Interviewer: The target is a RelE/ParE family toxin from a type II toxin-antitoxin system of Alphaproteobacteria: MPSDREPGYFLSRAAERDLDLIWDYTSQQWGISQADTYLRRIHAALARLPDFPGAGHAVDEIRQGYRVLPIEARCAFYRTMKDGIEVVRILHGRMAARGKFAVAKQGE

The starting binder is a nanobody: EVQLLESGGGLVQPGGSLRLSCAASGFHVWYYAMSWVRQAPGKGPEWVSGIAPFGDITYYARSVKGRFTISRDNSKNTLYLQMNSLRAEDTAVYYCARHQYVNRPSPDLSMLEYRGQGTLVTVSS

The predicted pose of the binder on its target:
Amino acid sequence: MPSDREPGYFLSRAAERDLDLIWDYTSQQWGISQADTYLRRIHAALARLPDFPGAGHAVDEIRQGYRVLPIEARCAFYRTMKDGIEVVRILHGRMAARGKFAVAKQGE
Amino acid sequence: EVQLLESGGGLVQPGGSLRLSCAASGFHVWYYAMSWVRQAPGKGPEWVSGIAPFGDITYYARSVKGRFTISRDNSKNTLYLQMNSLRAEDTAVYYCARHQYVNRPSPDLSMLEYRGQGTLVTVSS
């Protein structure tokens, strides 16, 4: 049986769509093998957040209680939940920590 | 739209084998935790097996461990359940499900999302 006490991470519906778009784009540009490898790296970084919820930068000026973790060429927006971490968005490109318009164009 | 379509059920004798398939669309099975759940007539749902995202780590209920094998084929976006040494107690409608937690499956049925009609497995002599 899997351990029911290990904290996990959740994807919001928007973050699920972000991952779908990332996989689609990456696979189209570099093939399925590279897309799978890239998503595995994103997953590995996100999977560490429940153990280290403060790893990202606080971005309370954008949304109270949110943090941003850079992963490869992406930024993951997340918040702490009682039983884990919710990943709210995974945006393409560089994300300004203070709400600048340079948010990736796939993520609104 | 997320869709799951189960198939491969049927009538089989005790000791026999079946392989169930779950074709997924609207998401990629590889980056979600996935499970098989079954519901016997007149009973509540029972978690059977799960598979972790981004890898091949698998989990089984004690009642099926050693007899059932979960797997997936990412190129076909399809989840499988190989069922061997079937018993009358395995008779149920089988559903595949997508898990809310990304990093591991859980036997907590409240964390699962079902999207298909299921496939009926009948084990009878």

Where do they meet?

Designer: The nanobody's CDR1 and CDR2 loops cover a helical surface that includes the target's Glu16, Leu19, Asp20, Leu39, Arg40 and His43. CDR3 runs along the target's strand from Gly8 to Leu11 and reaches Glu6 in the preceding loop. Numbering is sequential along each chain, without an antibody scheme. All structures and binding effects here are computed predictions, not experimental measurements.

Interviewer: The first trial is R98N+E113Y, in CDR3. How does it fare?

Designer: Predicted binding is weaker than for the start. The binder's Arg98 originally forms a salt bridge with target Glu16, while Glu113 has no lasting contact. The variant cannot be placed reliably on the target. Removing the charge pair may contribute, but neither replacement is tested alone.

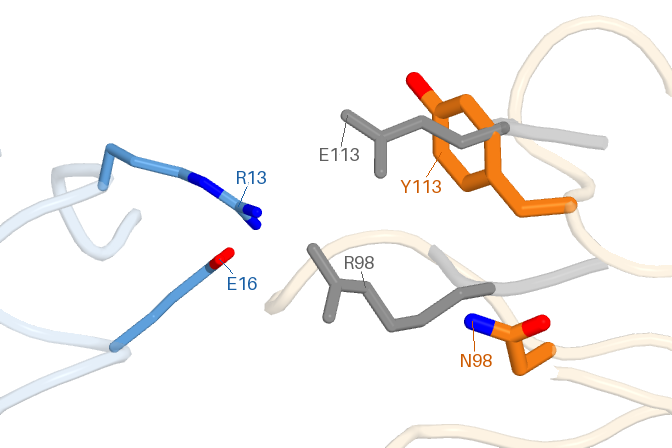
R98N+E113Y, with old side chains in gray, new ones in orange, and target Arg13 and Glu16 in blue. The close-ups each come from a single predicted structure, whose polar contacts are dashed; the text counts only contacts that most of the models share.

Interviewer: What about Q100L+Y101H, in the same loop?

Designer: The pair is predicted to be neutral. The binder's Tyr101 rests against target Phe10, which histidine only brushes, and position 100 loses its faint contacts. The salt bridge from binder Arg98 also disappears, suggesting that it is dispensable.

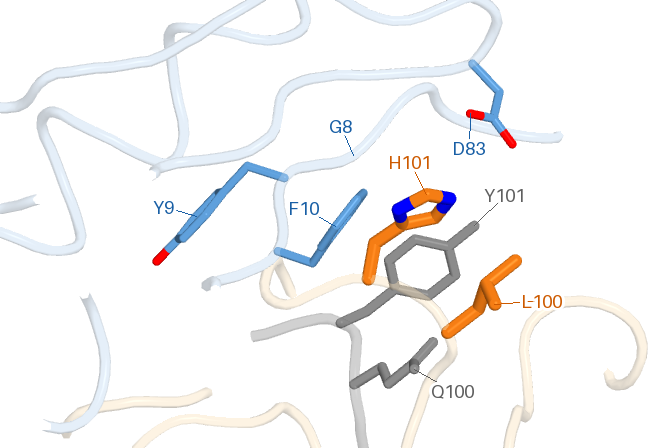
Q100L+Y101H near target Gly8, Tyr9, Phe10 and Asp83.

Interviewer: And N103I?

Designer: Predicted affinity falls. The binder's Asn103 lies against target Gly8 and Tyr9, and with isoleucine no dependable binding arrangement emerges. A small polar amide probably suits this stretch of strand better than a branched hydrocarbon, which cannot form hydrogen bonds.

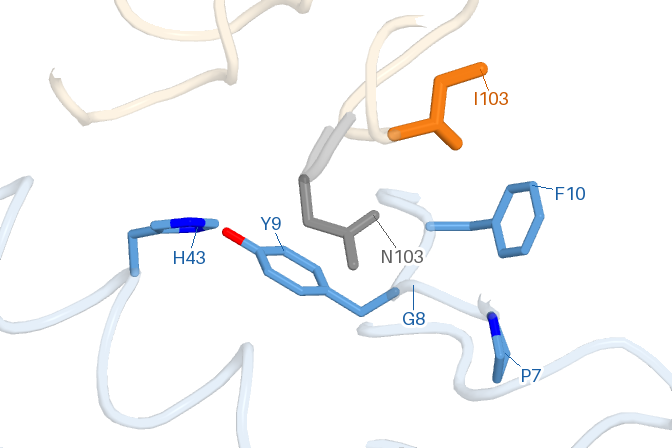
N103I beside target Gly8, Tyr9 and Phe10.

Interviewer: What does V102W do, one position earlier?

Designer: It comes out behind in the prediction. The binder's Val102 makes a backbone-to-backbone hydrogen bond with target Tyr9 and nestles against Tyr9 and Leu11. The tryptophan variant's placement is uncertain, plausibly because its large ring does not fit where the two backbones come close.

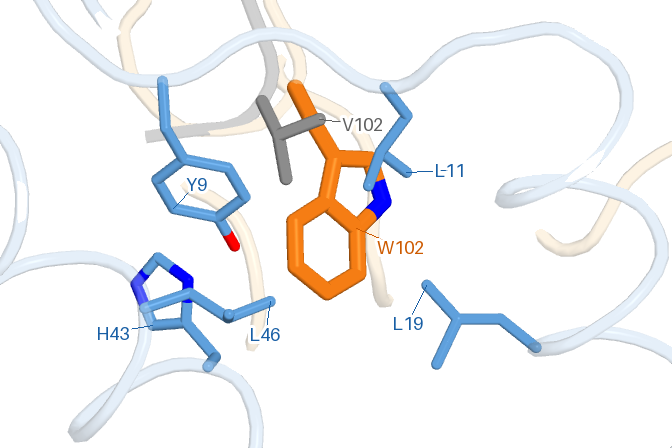
V102W among target Tyr9, Leu11, Leu19 and His43.

Interviewer: In CDR1, how does Y32Q compare?

Designer: Predicted affinity is about the same. The binder's Tyr32 leans on target Glu16, whereas glutamine hardly reaches it. Meanwhile binder His28 gains contact with target Asp20, and binder Tyr31 with target Leu11, which may compensate.

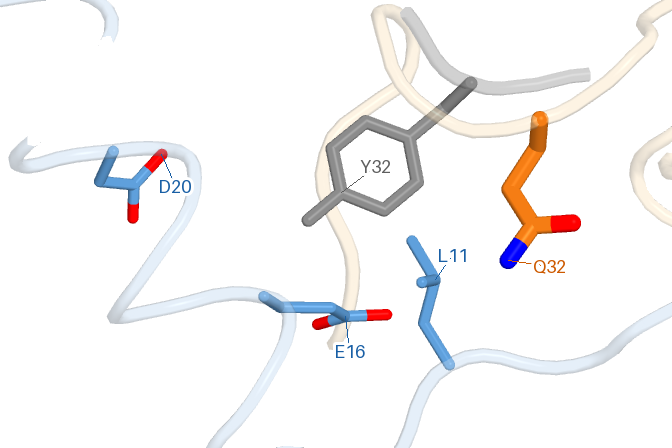
Y32Q with target Leu11, Glu16 and Asp20.

Interviewer: Back in CDR3, what happens with V102I?

Designer: Predicted binding is essentially unchanged. Isoleucine keeps valine's contacts with target Tyr9 and Leu11, although the backbone hydrogen bond is lost. One extra carbon seems tolerable but offers no advantage.

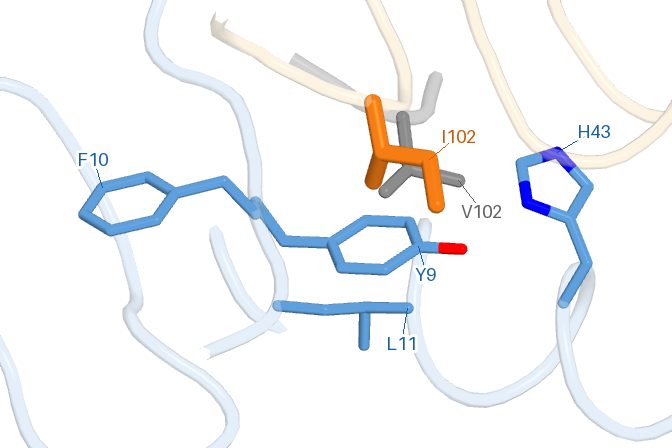
V102I beside target Tyr9, Phe10 and Leu11.

Interviewer: And G26R, in CDR1?

Designer: It comes out level in the prediction, so the start remains the running best. The binder's Gly26 grazes target Asp20, and arginine finds no steady partner. Binder Tyr32 and Arg98 lose their contacts with target Glu16, and binder Val102 loses its backbone bond. The contacts do not explain why this costs so little.

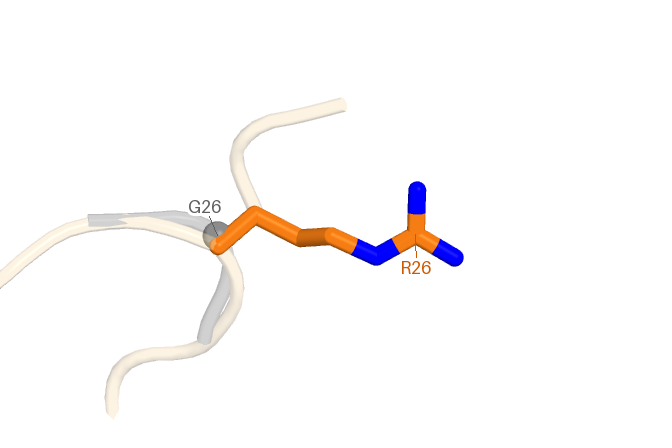
G26R, with the old binder laid onto the new pose and no target residue close enough to draw.

Interviewer: What comes of V102A+P105V, in CDR3?

Designer: Predicted affinity rises, and this becomes the running best. The binder's Ala102 retains the backbone bond and the contacts with target Tyr9 and Leu11. Its Val105 settles against target Pro2, which proline only skimmed. Elsewhere, binder Pro53 meets target His43 and binder Asp56 forms a salt bridge with target Arg40, while binder Trp30 lets go of target Asp36 and Arg40. The interface seems to shift broadly, and neither replacement can be credited alone.

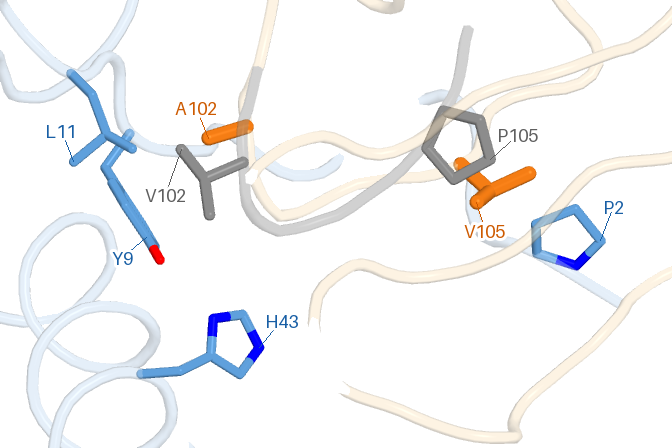
V102A+P105V with target Pro2, Tyr9, Leu11 and His43.

Interviewer: On that background, how does Y31V+Y32K do in CDR1?

Designer: The pair is predicted to be deleterious. The binder's Val31 still touches target Leu19 but lacks tyrosine's hydrogen bond to that residue's backbone. Its Lys32 trades a hydrogen bond with target Glu16 for a salt bridge and gives up contact with target Leu11. Binder His28 also gains a hydrogen bond to target Asp24. Apparently these polar gains do not make up for losing both aromatic rings.

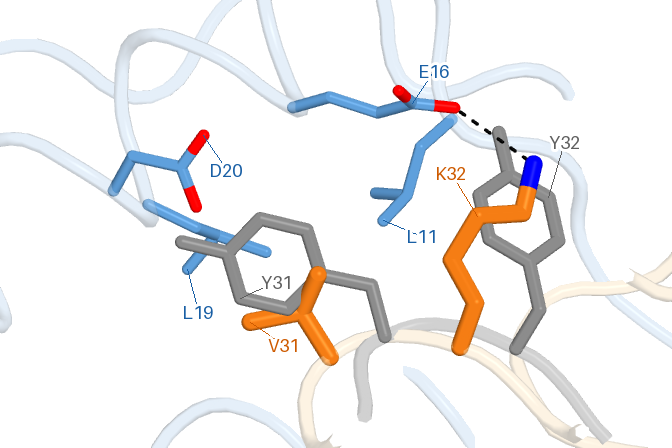
Y31V+Y32K facing target Leu11, Glu16, Leu19 and Asp20.

Interviewer: What about S106N, in CDR3?

Designer: There is no appreciable change in predicted affinity. The binder's Ser106 touches target Asp4, while asparagine makes no persistent contact, so that interaction probably contributes little.

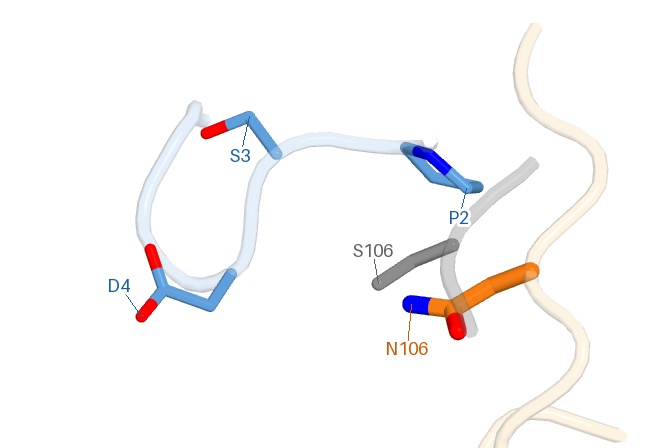
S106N near target Pro2, Ser3 and Asp4.

Interviewer: And Q100L by itself?

Designer: This replacement is predicted to be neutral. Glutamine and leucine both make only glancing contact with target Phe10, so a more hydrophobic side chain seems to have little to bury. Binder His28 gains contact with target Trp23 and loses a hydrogen bond to target Asp20.

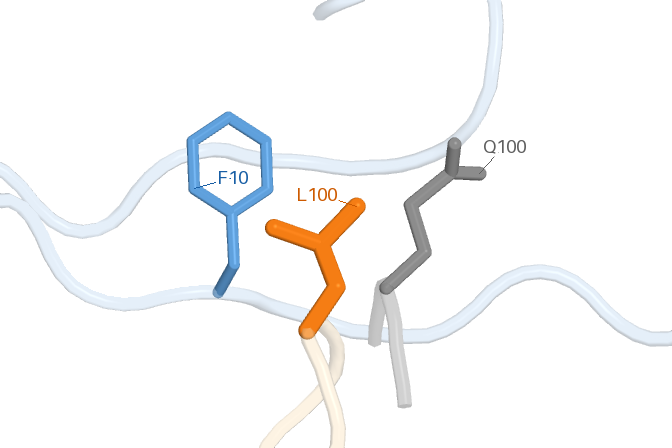
Q100L beside target Phe10.

Interviewer: How does H28N fare, in CDR1?

Designer: Predicted binding is much stronger, and the replacement joins the running best. The binder's His28 sits against target Asp20 and hydrogen-bonds to it, yet asparagine only brushes Asp20 and Glu16. Binder Trp30 regains contact with target Asp36. A smaller residue may let the loop seat better, but the contacts do not account for so large a gain.

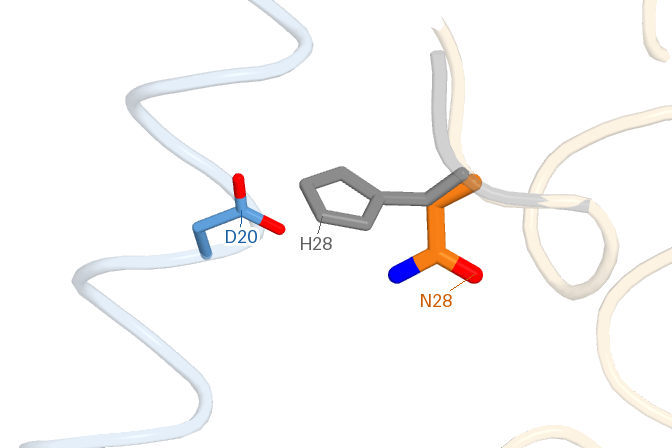
H28N next to target Asp20.

Interviewer: In CDR2, what does G55E do?

Designer: It comes out ahead in the prediction and is carried forward. Glycine has no stable contact, whereas the binder's new Glu55 lies against target Arg40. Opposite charges plausibly help, although no salt bridge is modelled. Arg40 also gains contact with binder Trp30 while losing its packing with binder Phe54, and binder Tyr31 reaches target Leu39.

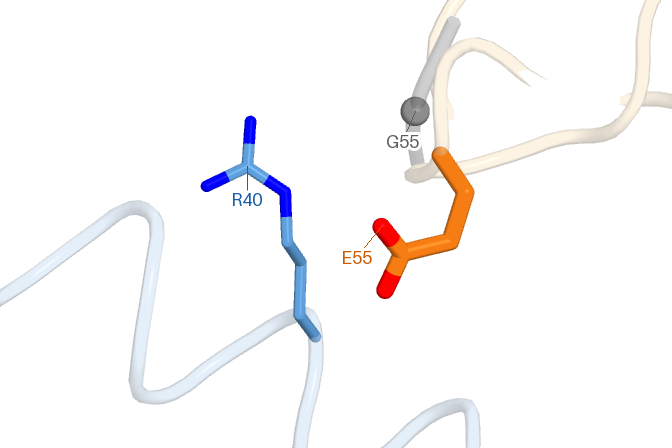
G55E beside target Arg40.

Interviewer: What is the effect of R104G, in CDR3?

Designer: Predicted affinity falls sharply. The binder's Arg104 lies along target Glu6 and forms a salt bridge with it, and glycine does neither. Binder Tyr101 also loses its hold on target Asp83, and binder Tyr32 on target Leu11, though binder Tyr31 gains contacts with target Leu11 and Glu16. The missing charge pair is a likely cause, perhaps along with a floppier loop.

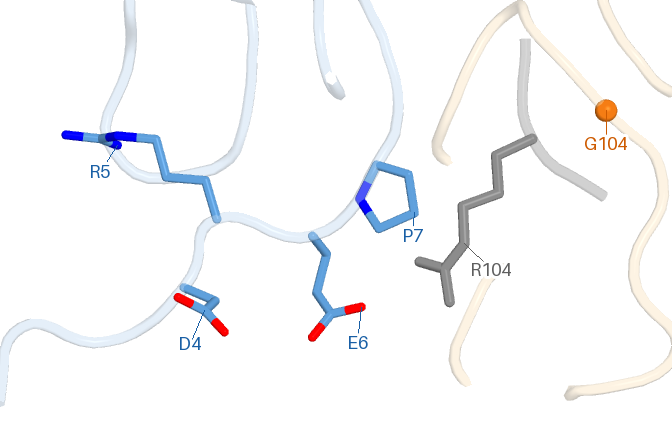
R104G with target Asp4, Arg5, Glu6 and Pro7.

Interviewer: And Y31S, in CDR1?

Designer: That comes out far behind in the prediction. In the running best, Tyr31 touches target Leu19, Asp20 and Leu39 and hydrogen-bonds to both the backbone and side chain of Asp20. The serine variant has no trustworthy placement. Serine keeps a hydroxyl, but presumably lacks the reach and hydrophobic surface that the ring supplies.

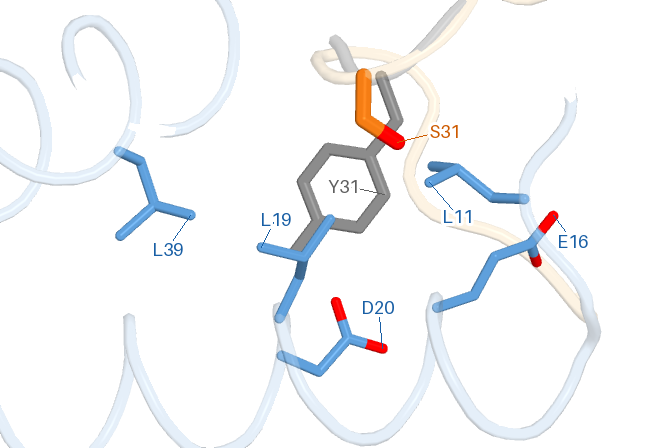
Y31S among target Leu19, Asp20 and Leu39.

Interviewer: How about R104D?

Designer: Predicted binding is far weaker. Aspartate loses the salt bridge to target Glu6 and only skims target Arg5, while binder Tyr101 loses its hydrogen bond to the backbone of target Asp83. Charge repulsion may contribute, but glycine is also very costly here, so the loss of arginine is the simpler explanation.

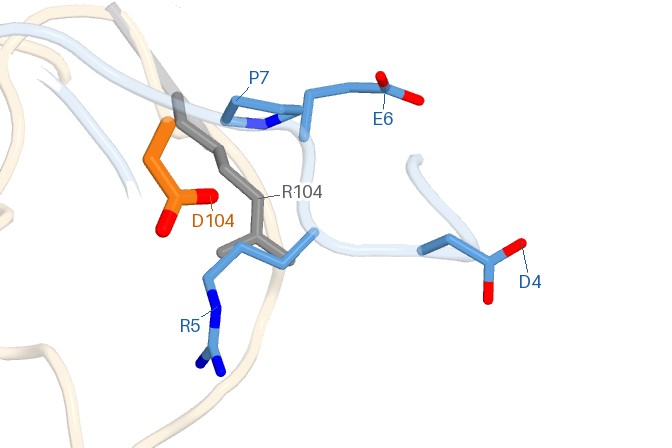
R104D with target Asp4, Arg5, Glu6 and Pro7.

Interviewer: Which design ranks best overall?

Designer: The one carrying H28N+G55E+V102A+P105V. Its predicted binding is far stronger than the start's, and its interface is modelled with confidence. Its sequence is: EVQLLESGGGLVQPGGSLRLSCAASGFNVWYYAMSWVRQAPGKGPEWVSGIAPFEDITYYARSVKGRFTISRDNSKNTLYLQMNSLRAEDTAVYYCARHQYANRVSPDLSMLEYRGQGTLVTVSS

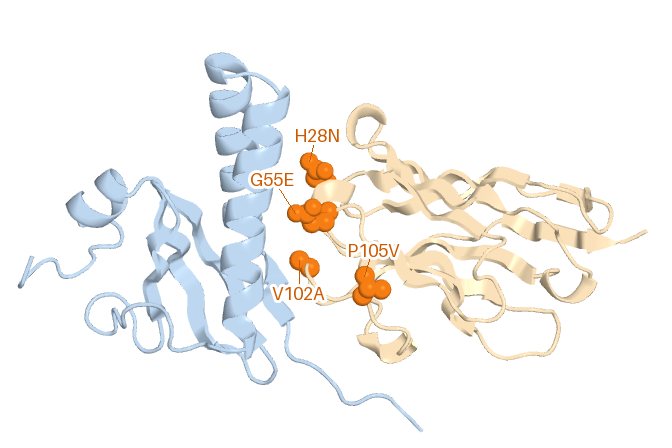
The whole final complex, with the target in pale blue, the binder in pale orange and side chains that differ from the start as orange spheres.

Interviewer: So what does this target want from a binder?

Designer: On the helices, the predictions favor aromatic side chains. Binder Trp30 covers target Trp23, Asp36, Leu39 and Arg40, and binder Phe54 meets target Leu39 and His43. The binder's Tyr31 and Tyr32 combine contact with target leucines and hydrogen bonds to target Asp20 and Glu16, respectively, although position 32 tolerates glutamine in the starting design. Asparagine is preferred to histidine at binder position 28, and glutamate to glycine at 55, beside target Arg40.

Along the strand and its loop, they favor a compact residue at binder position 102, with alanine there and valine at 105 as the preferred pair. They also favor Asn103 against target Tyr9 and Arg104 opposite target Glu6. Binder Tyr101 spans target Phe10 and Asp83, while the replacements at binder positions 26, 100 and 106 make little difference.

The predictions argue against a bulky ring at 102, isoleucine at 103, shrinking Tyr31, replacing Arg104 with glycine or aspartate, and the combination R98N+E113Y.